Designing a minibinder against a Pseudoalteromonas tetratricopeptide repeat protein

The site on this Pseudoalteromonas tetratricopeptide repeat protein mixes greasy side chains with acidic and basic ones. A binder has to cover the former without burying a charge that has no partner. All structures and binding outcomes here are computed, and none is measured.

The target sequence is: MIKGCLIGICGLITLNTTTAYAEDMEMDFIKNEVEISFQQYKDGSIESGIYALESLARLLNQAESSSVRAELGPNILAFTYIRIGLLHEKLGNSLTAEPFFAAAQQNLNKEFSAEKVTVNELKSMVKQLDEMSI

The 88-residue starting binder is: EERLEALFALLERFIKKLQAAGDSDDASLEKIEEAIMDDFEVQKSEATSSEDGDEGDEEELQAIFELIKDLIEEMLEVQRRKRRRRRR

The binder initially docks through helices 1 and 3. Each mutant is built on, and compared with, the best design so far, called the working design. Changes are always in the binder.

1. The changes are I to T at position 15, E to L at 74 and Q to F at 79. I15 touches target M132, E74 pairs with target R83, and Q79 grazes target S133. Predicted binding stays about as it is, so the working design stands. T15 still touches M132, L74 meets target I76 and F79, and the binder's F79 reaches target I134. New packing may offset the lost salt bridge.

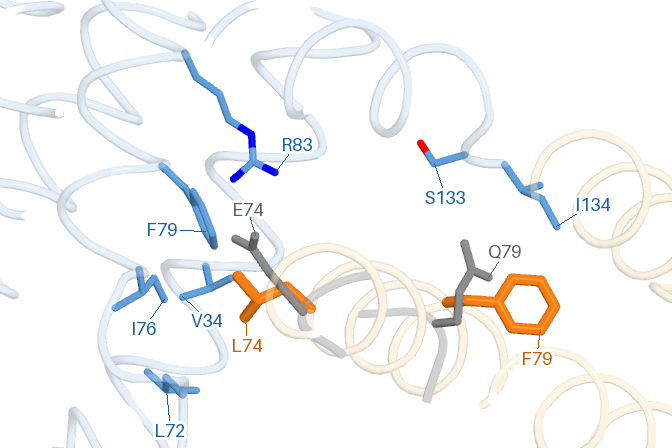
Changes at 74 (E to L) and 79 (Q to F) near target I76, F79, R83 and I134, with old side chains gray, new ones orange and target residues blue. Throughout, dashed lines are the polar contacts of just the one model drawn; the discussion ignores those that don't recur across predictions.

2. Next come E to D at position 12 and L to F at 67. E12 touches target M132, while L67 nestles among target N75, F79, L108, F112, V117 and M125. The pair seems to hurt predicted binding and is dropped. No reliable docking emerges. A rigid ring may crowd that pocket, though D12 could also be responsible.

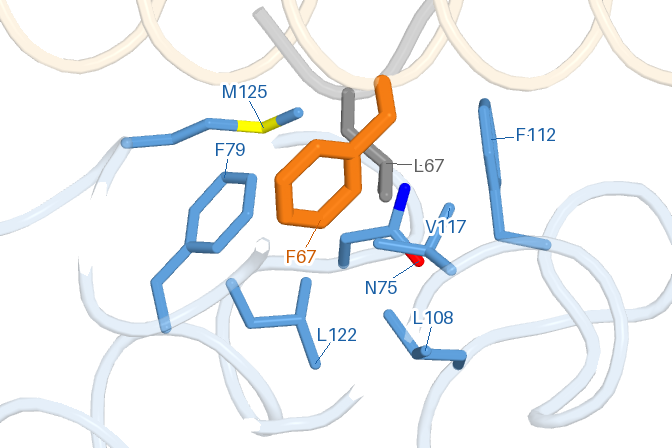
L to F at position 67, with target F79, L108, F112, V117 and M125.

3. This mutant has E to D at position 77 and Q to E at 79, where the old residues only brush target K31 and S133, respectively. It is predicted to roughly preserve affinity and is not kept. D77 grazes target E71 and E79 finds no lasting partner, so marginal contacts apparently give way to equally marginal ones.

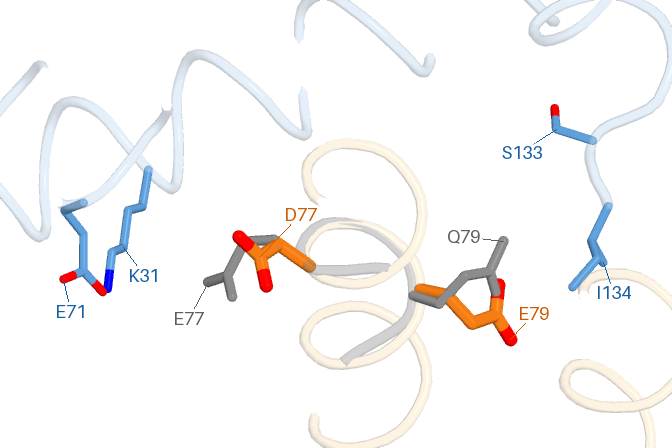
E to D at position 77 and Q to E at 79, with target K31, E71 and S133.

4. Here we have E to D at position 74 and R to K at 81. E74 pairs with target R83, and R81 with target D28 and E35. The combination is predicted to reduce affinity and is discarded. The binder has no dependable placement, so contacts cannot explain the result. Both charges are conserved, which suggests that reach or shape matters.

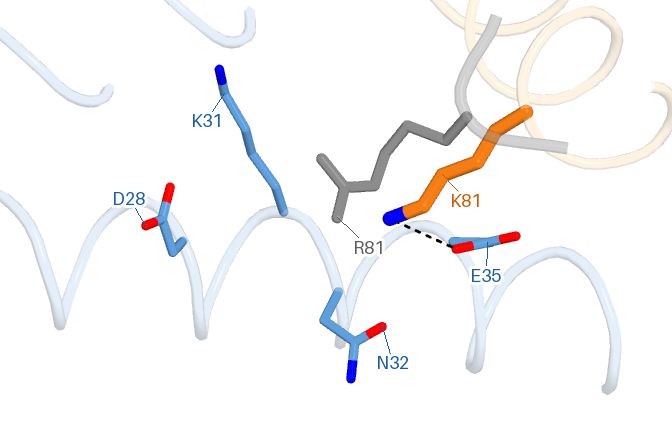
R to K at position 81, with target D28, K31 and E35.

5. Now take F to H at position 8 and V to M at 78. F8 lies against target M125, Q128, L129 and M132, while V78 skims target V34 and F38. These changes are expected to strengthen the complex, and both enter the working design. H8 hydrogen-bonds to target S124, M78 packs against F38, and binder R3 and L4 gain contact with target E121. Methionine's reach and a resettled helix 1 could each contribute.

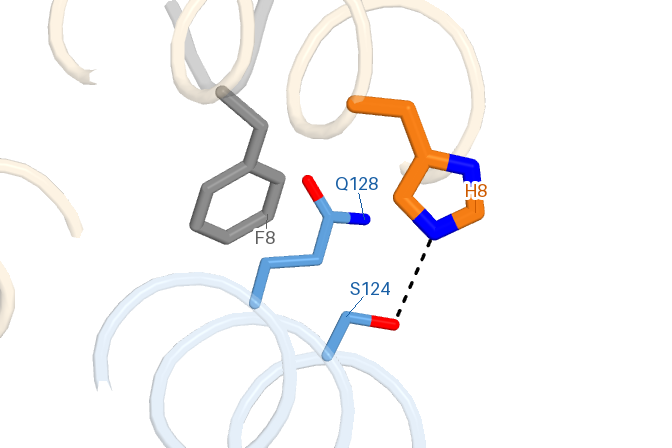
F to H at position 8 beside target S124 and Q128, with the old binder overlaid on the new pose.

6. The changes are D to G at position 70 and L to Q at 71. D70 hydrogen-bonds to target N75, and L71 rests on target F79, M125, V126 and L129. Against the working design, predicted binding diminishes, so neither stays. No convincing complex forms. Glycine can loosen a helix and glutamine is costly to bury, so either could be the cause.

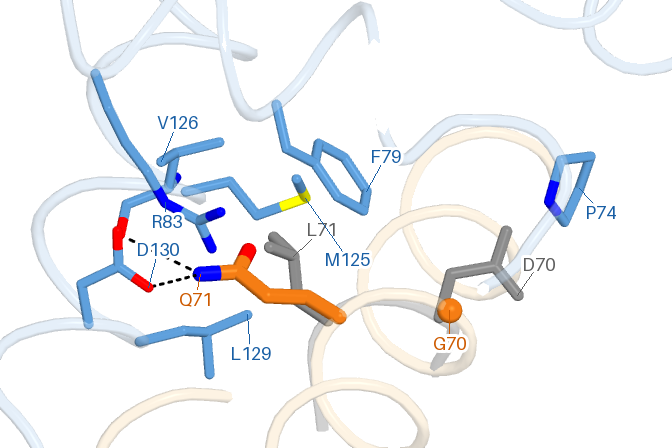
D to G at position 70 and L to Q at 71, with target P74, F79, M125 and L129.

7. This mutant combines Q to E at position 19 with E to F at both 74 and 77. Q19 touches target M132, E74 pairs with target R83, and E77 has no regular partner. The set strengthens predicted binding and is carried forward. E19 stays on M132, F74 contacts target V34, F38, I76 and R83, and F77 lies against target K31 and L72. Together the rings plausibly cover enough nonpolar surface to outweigh the lost salt bridge.

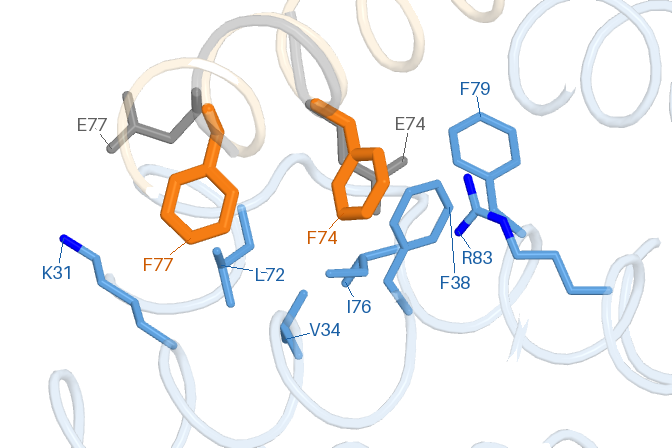
E to F at positions 74 and 77, with target K31, V34, F38, L72, I76 and R83.

8. Next are L to F at position 11 and E to D at 60. L11 touches target M125, Q128 and L129, and E60 leans on target K116. The pair seems to hurt modelled binding and is left behind. F11 contacts L129 and target M132 instead, while D60 hardly reaches K116. The ring may displace helix 1, which loses several contacts while gaining others.

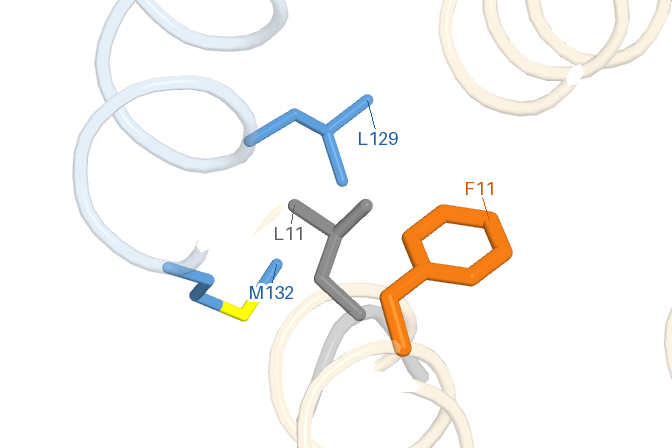
L to F at position 11 near target L129 and M132, with the old binder overlaid on the new pose.

9. Here the changes are I to V at position 64 and L to N at 71. I64 grazes target V117, E121 and M125, while L71 occupies its greasy patch. The mutant is predicted to lower affinity sharply and is dropped. V64 remains peripheral. N71 hydrogen-bonds to target R83 but loses target V126. As with glutamine earlier, burying an amide here is the likely cost.

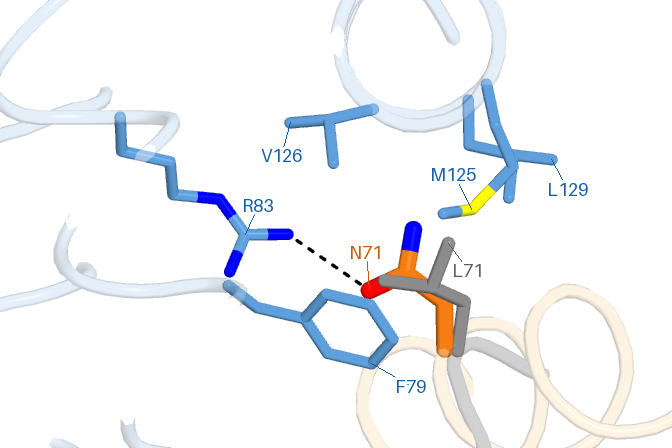
L to N at position 71, with target F79, R83, M125, V126 and L129.

10. Now come D to S at position 70 and R to T at 85. D70 touches target P74 and F79 and hydrogen-bonds to target N75, while R85 pairs with target E35. This combination is predicted to reduce affinity and is not kept. S70 retains the hydrogen bond but loses P74, and T85 scarcely reaches E35. The missing salt bridge is a plausible cause, though not an isolated one.

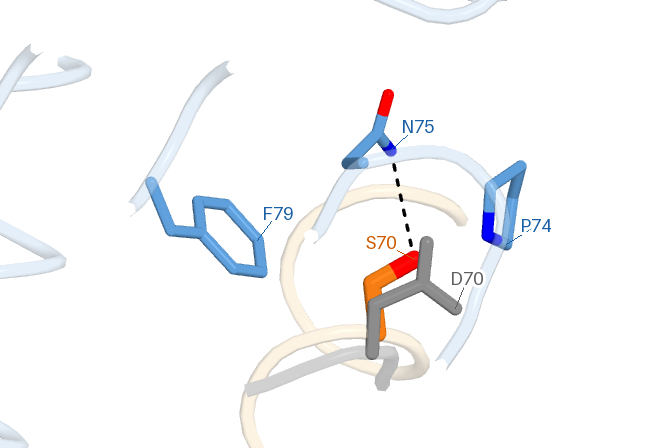
D to S at position 70, with target P74, N75 and F79.

11. This mutant has I to R at position 64 and Q to Y at 79. I64 skims target V117, E121 and M125, and Q79 now touches target I134. The changes are expected to weaken the complex and are discarded. Y79 keeps I134. R64 pairs with E121, but binder R3, L4 and L7 all lose that residue, so the new bridge may merely displace existing contacts.

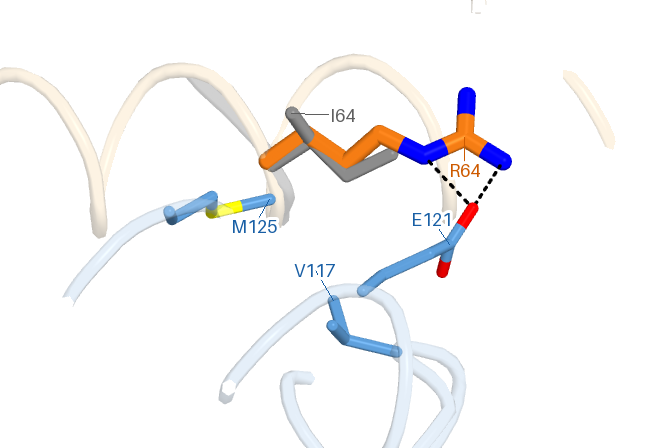
I to R at position 64, with target V117, E121 and M125.

12. The changes are R to I at position 3 and A to E at 63. R3 pairs with target E121 and hydrogen-bonds to the backbone of target K116, while A63 touches target F112. Compared with the working design, predicted binding is about unchanged, and neither is adopted. I3 loses its partners and E63 only grazes F112 and target S113. Gains by binder H8 and F14 may compensate.

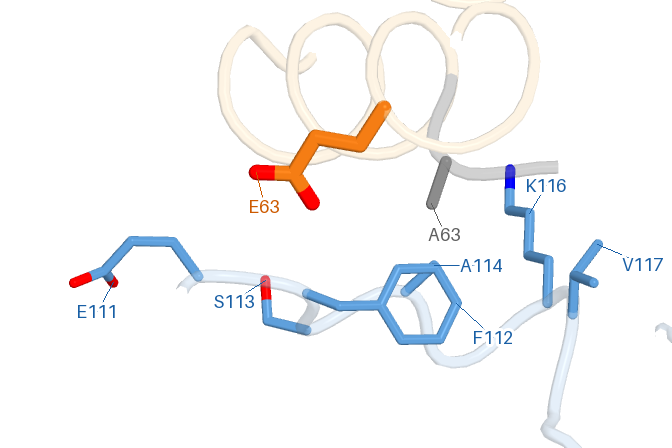
A to E at position 63, with target F112 and S113.

13. Next are G to D at position 56 and K to M at 82. G56 has no steady partner, while K82 touches target I134 and hydrogen-bonds to its backbone. The pair greatly strengthens predicted binding and joins the working design. D56 forms a salt bridge with target K116, and M82 packs against target Q39 and I134. An added charge pair and a less polar neighbor for isoleucine could both help.

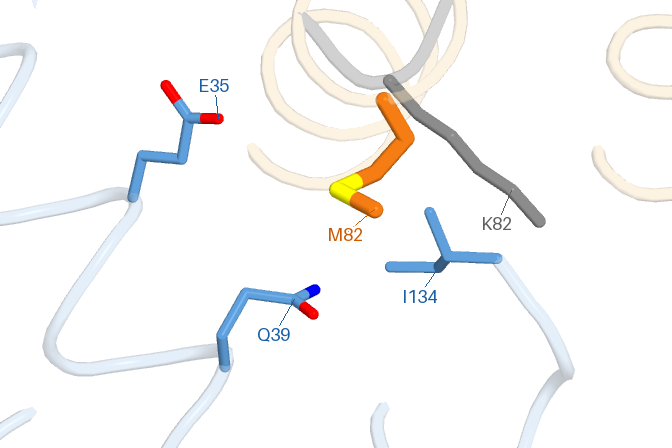
K to M at position 82, with target Q39 and I134.

14. Here we have I to L at position 68 and R to K at 85. I68 brushes target M125, and R85 both packs and pairs with target E35. These changes seem to hurt predicted binding badly and are dropped. L68 remains marginal, and K85 keeps the salt bridge without the packing. Such small contact differences do not explain so large a loss.

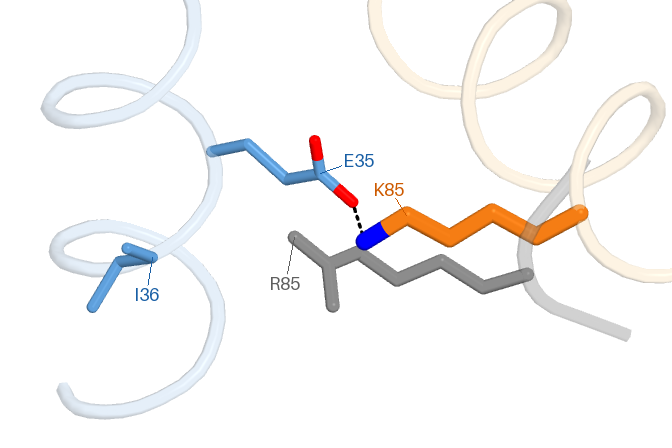
R to K at position 85, with target E35 and I36.

15. Now take E to S at position 1 and R to A at 81. E1 has no steady contact, while R81 hydrogen-bonds to target N32 and pairs with target E35. The mutant is predicted to enhance affinity, and both changes are kept. S1 stays free, A81 touches E35, and binder I15 and E19 gain contact with target M132. Binder R84 and R85 pair with E35, perhaps making R81 redundant, but the gain has no clear cause.

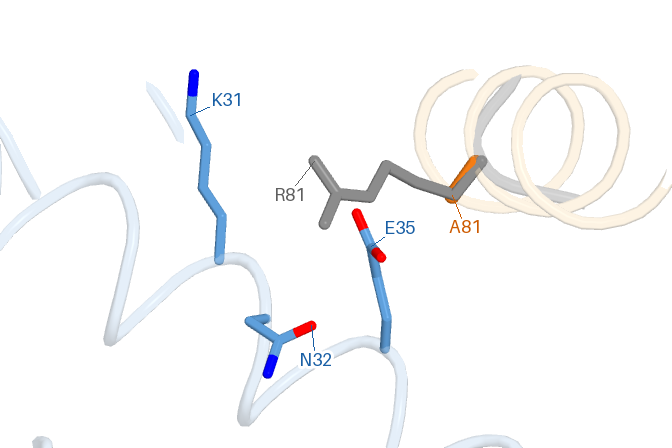
R to A at position 81, with target K31, N32 and E35.

16. The changes are I to L at position 64 and L to I at 67. I64 grazes target V117, E121 and M125, while L67 touches target N75, F79, V117 and M125. The pair is predicted to be roughly affinity-neutral and is not adopted. L64 packs more fully, and I67 trades N75 for target L108 and L122. Similar aliphatic side chains apparently fill this space comparably.

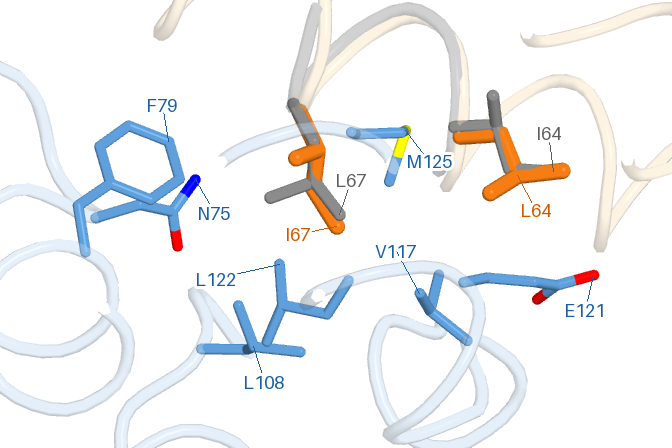
I to L at position 64 and L to I at 67, with target F79, L108, V117, L122 and M125.

The best design overall is mutant 15, which includes the changes from mutants 5, 7 and 13. It is predicted to bind far better than the start, with a confidently modelled interface.

Its sequence is: SERLEALHALLERFIKKLEAAGDSDDASLEKIEEAIMDDFEVQKSEATSSEDGDEDDEEELQAIFELIKDLIEFMLFMQRAMRRRRRR

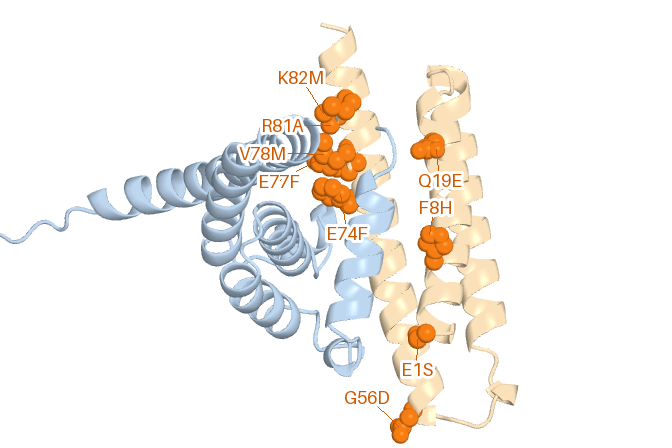
The final complex, with the target pale blue, the binder pale orange and side chains that differ from the start as orange spheres.

So what does this target want? Every mutant carries several changes, so single-position preferences remain inferences. The predictions favor an aliphatic core, with leucine at binder positions 11 and 71 and leucine or isoleucine at 67, covering target F79, V117, M125 and L129. Beside it, they favor phenylalanine at binder 74 and 77 and methionine at 78 and 82, spanning target V34, F38, L72, I76 and I134.

Around that core, they favor binder H8 near target Q128, D56 facing target K116, D70 at target N75, and R85 at target E35, with alanine sufficient at binder 81. They disfavor mutants with rings at binder 11 or 67, amides at 71, arginine at 64, or replacements at 70 or 85. Neither conserving a charge nor adding a salt bridge guarantees better predicted binding.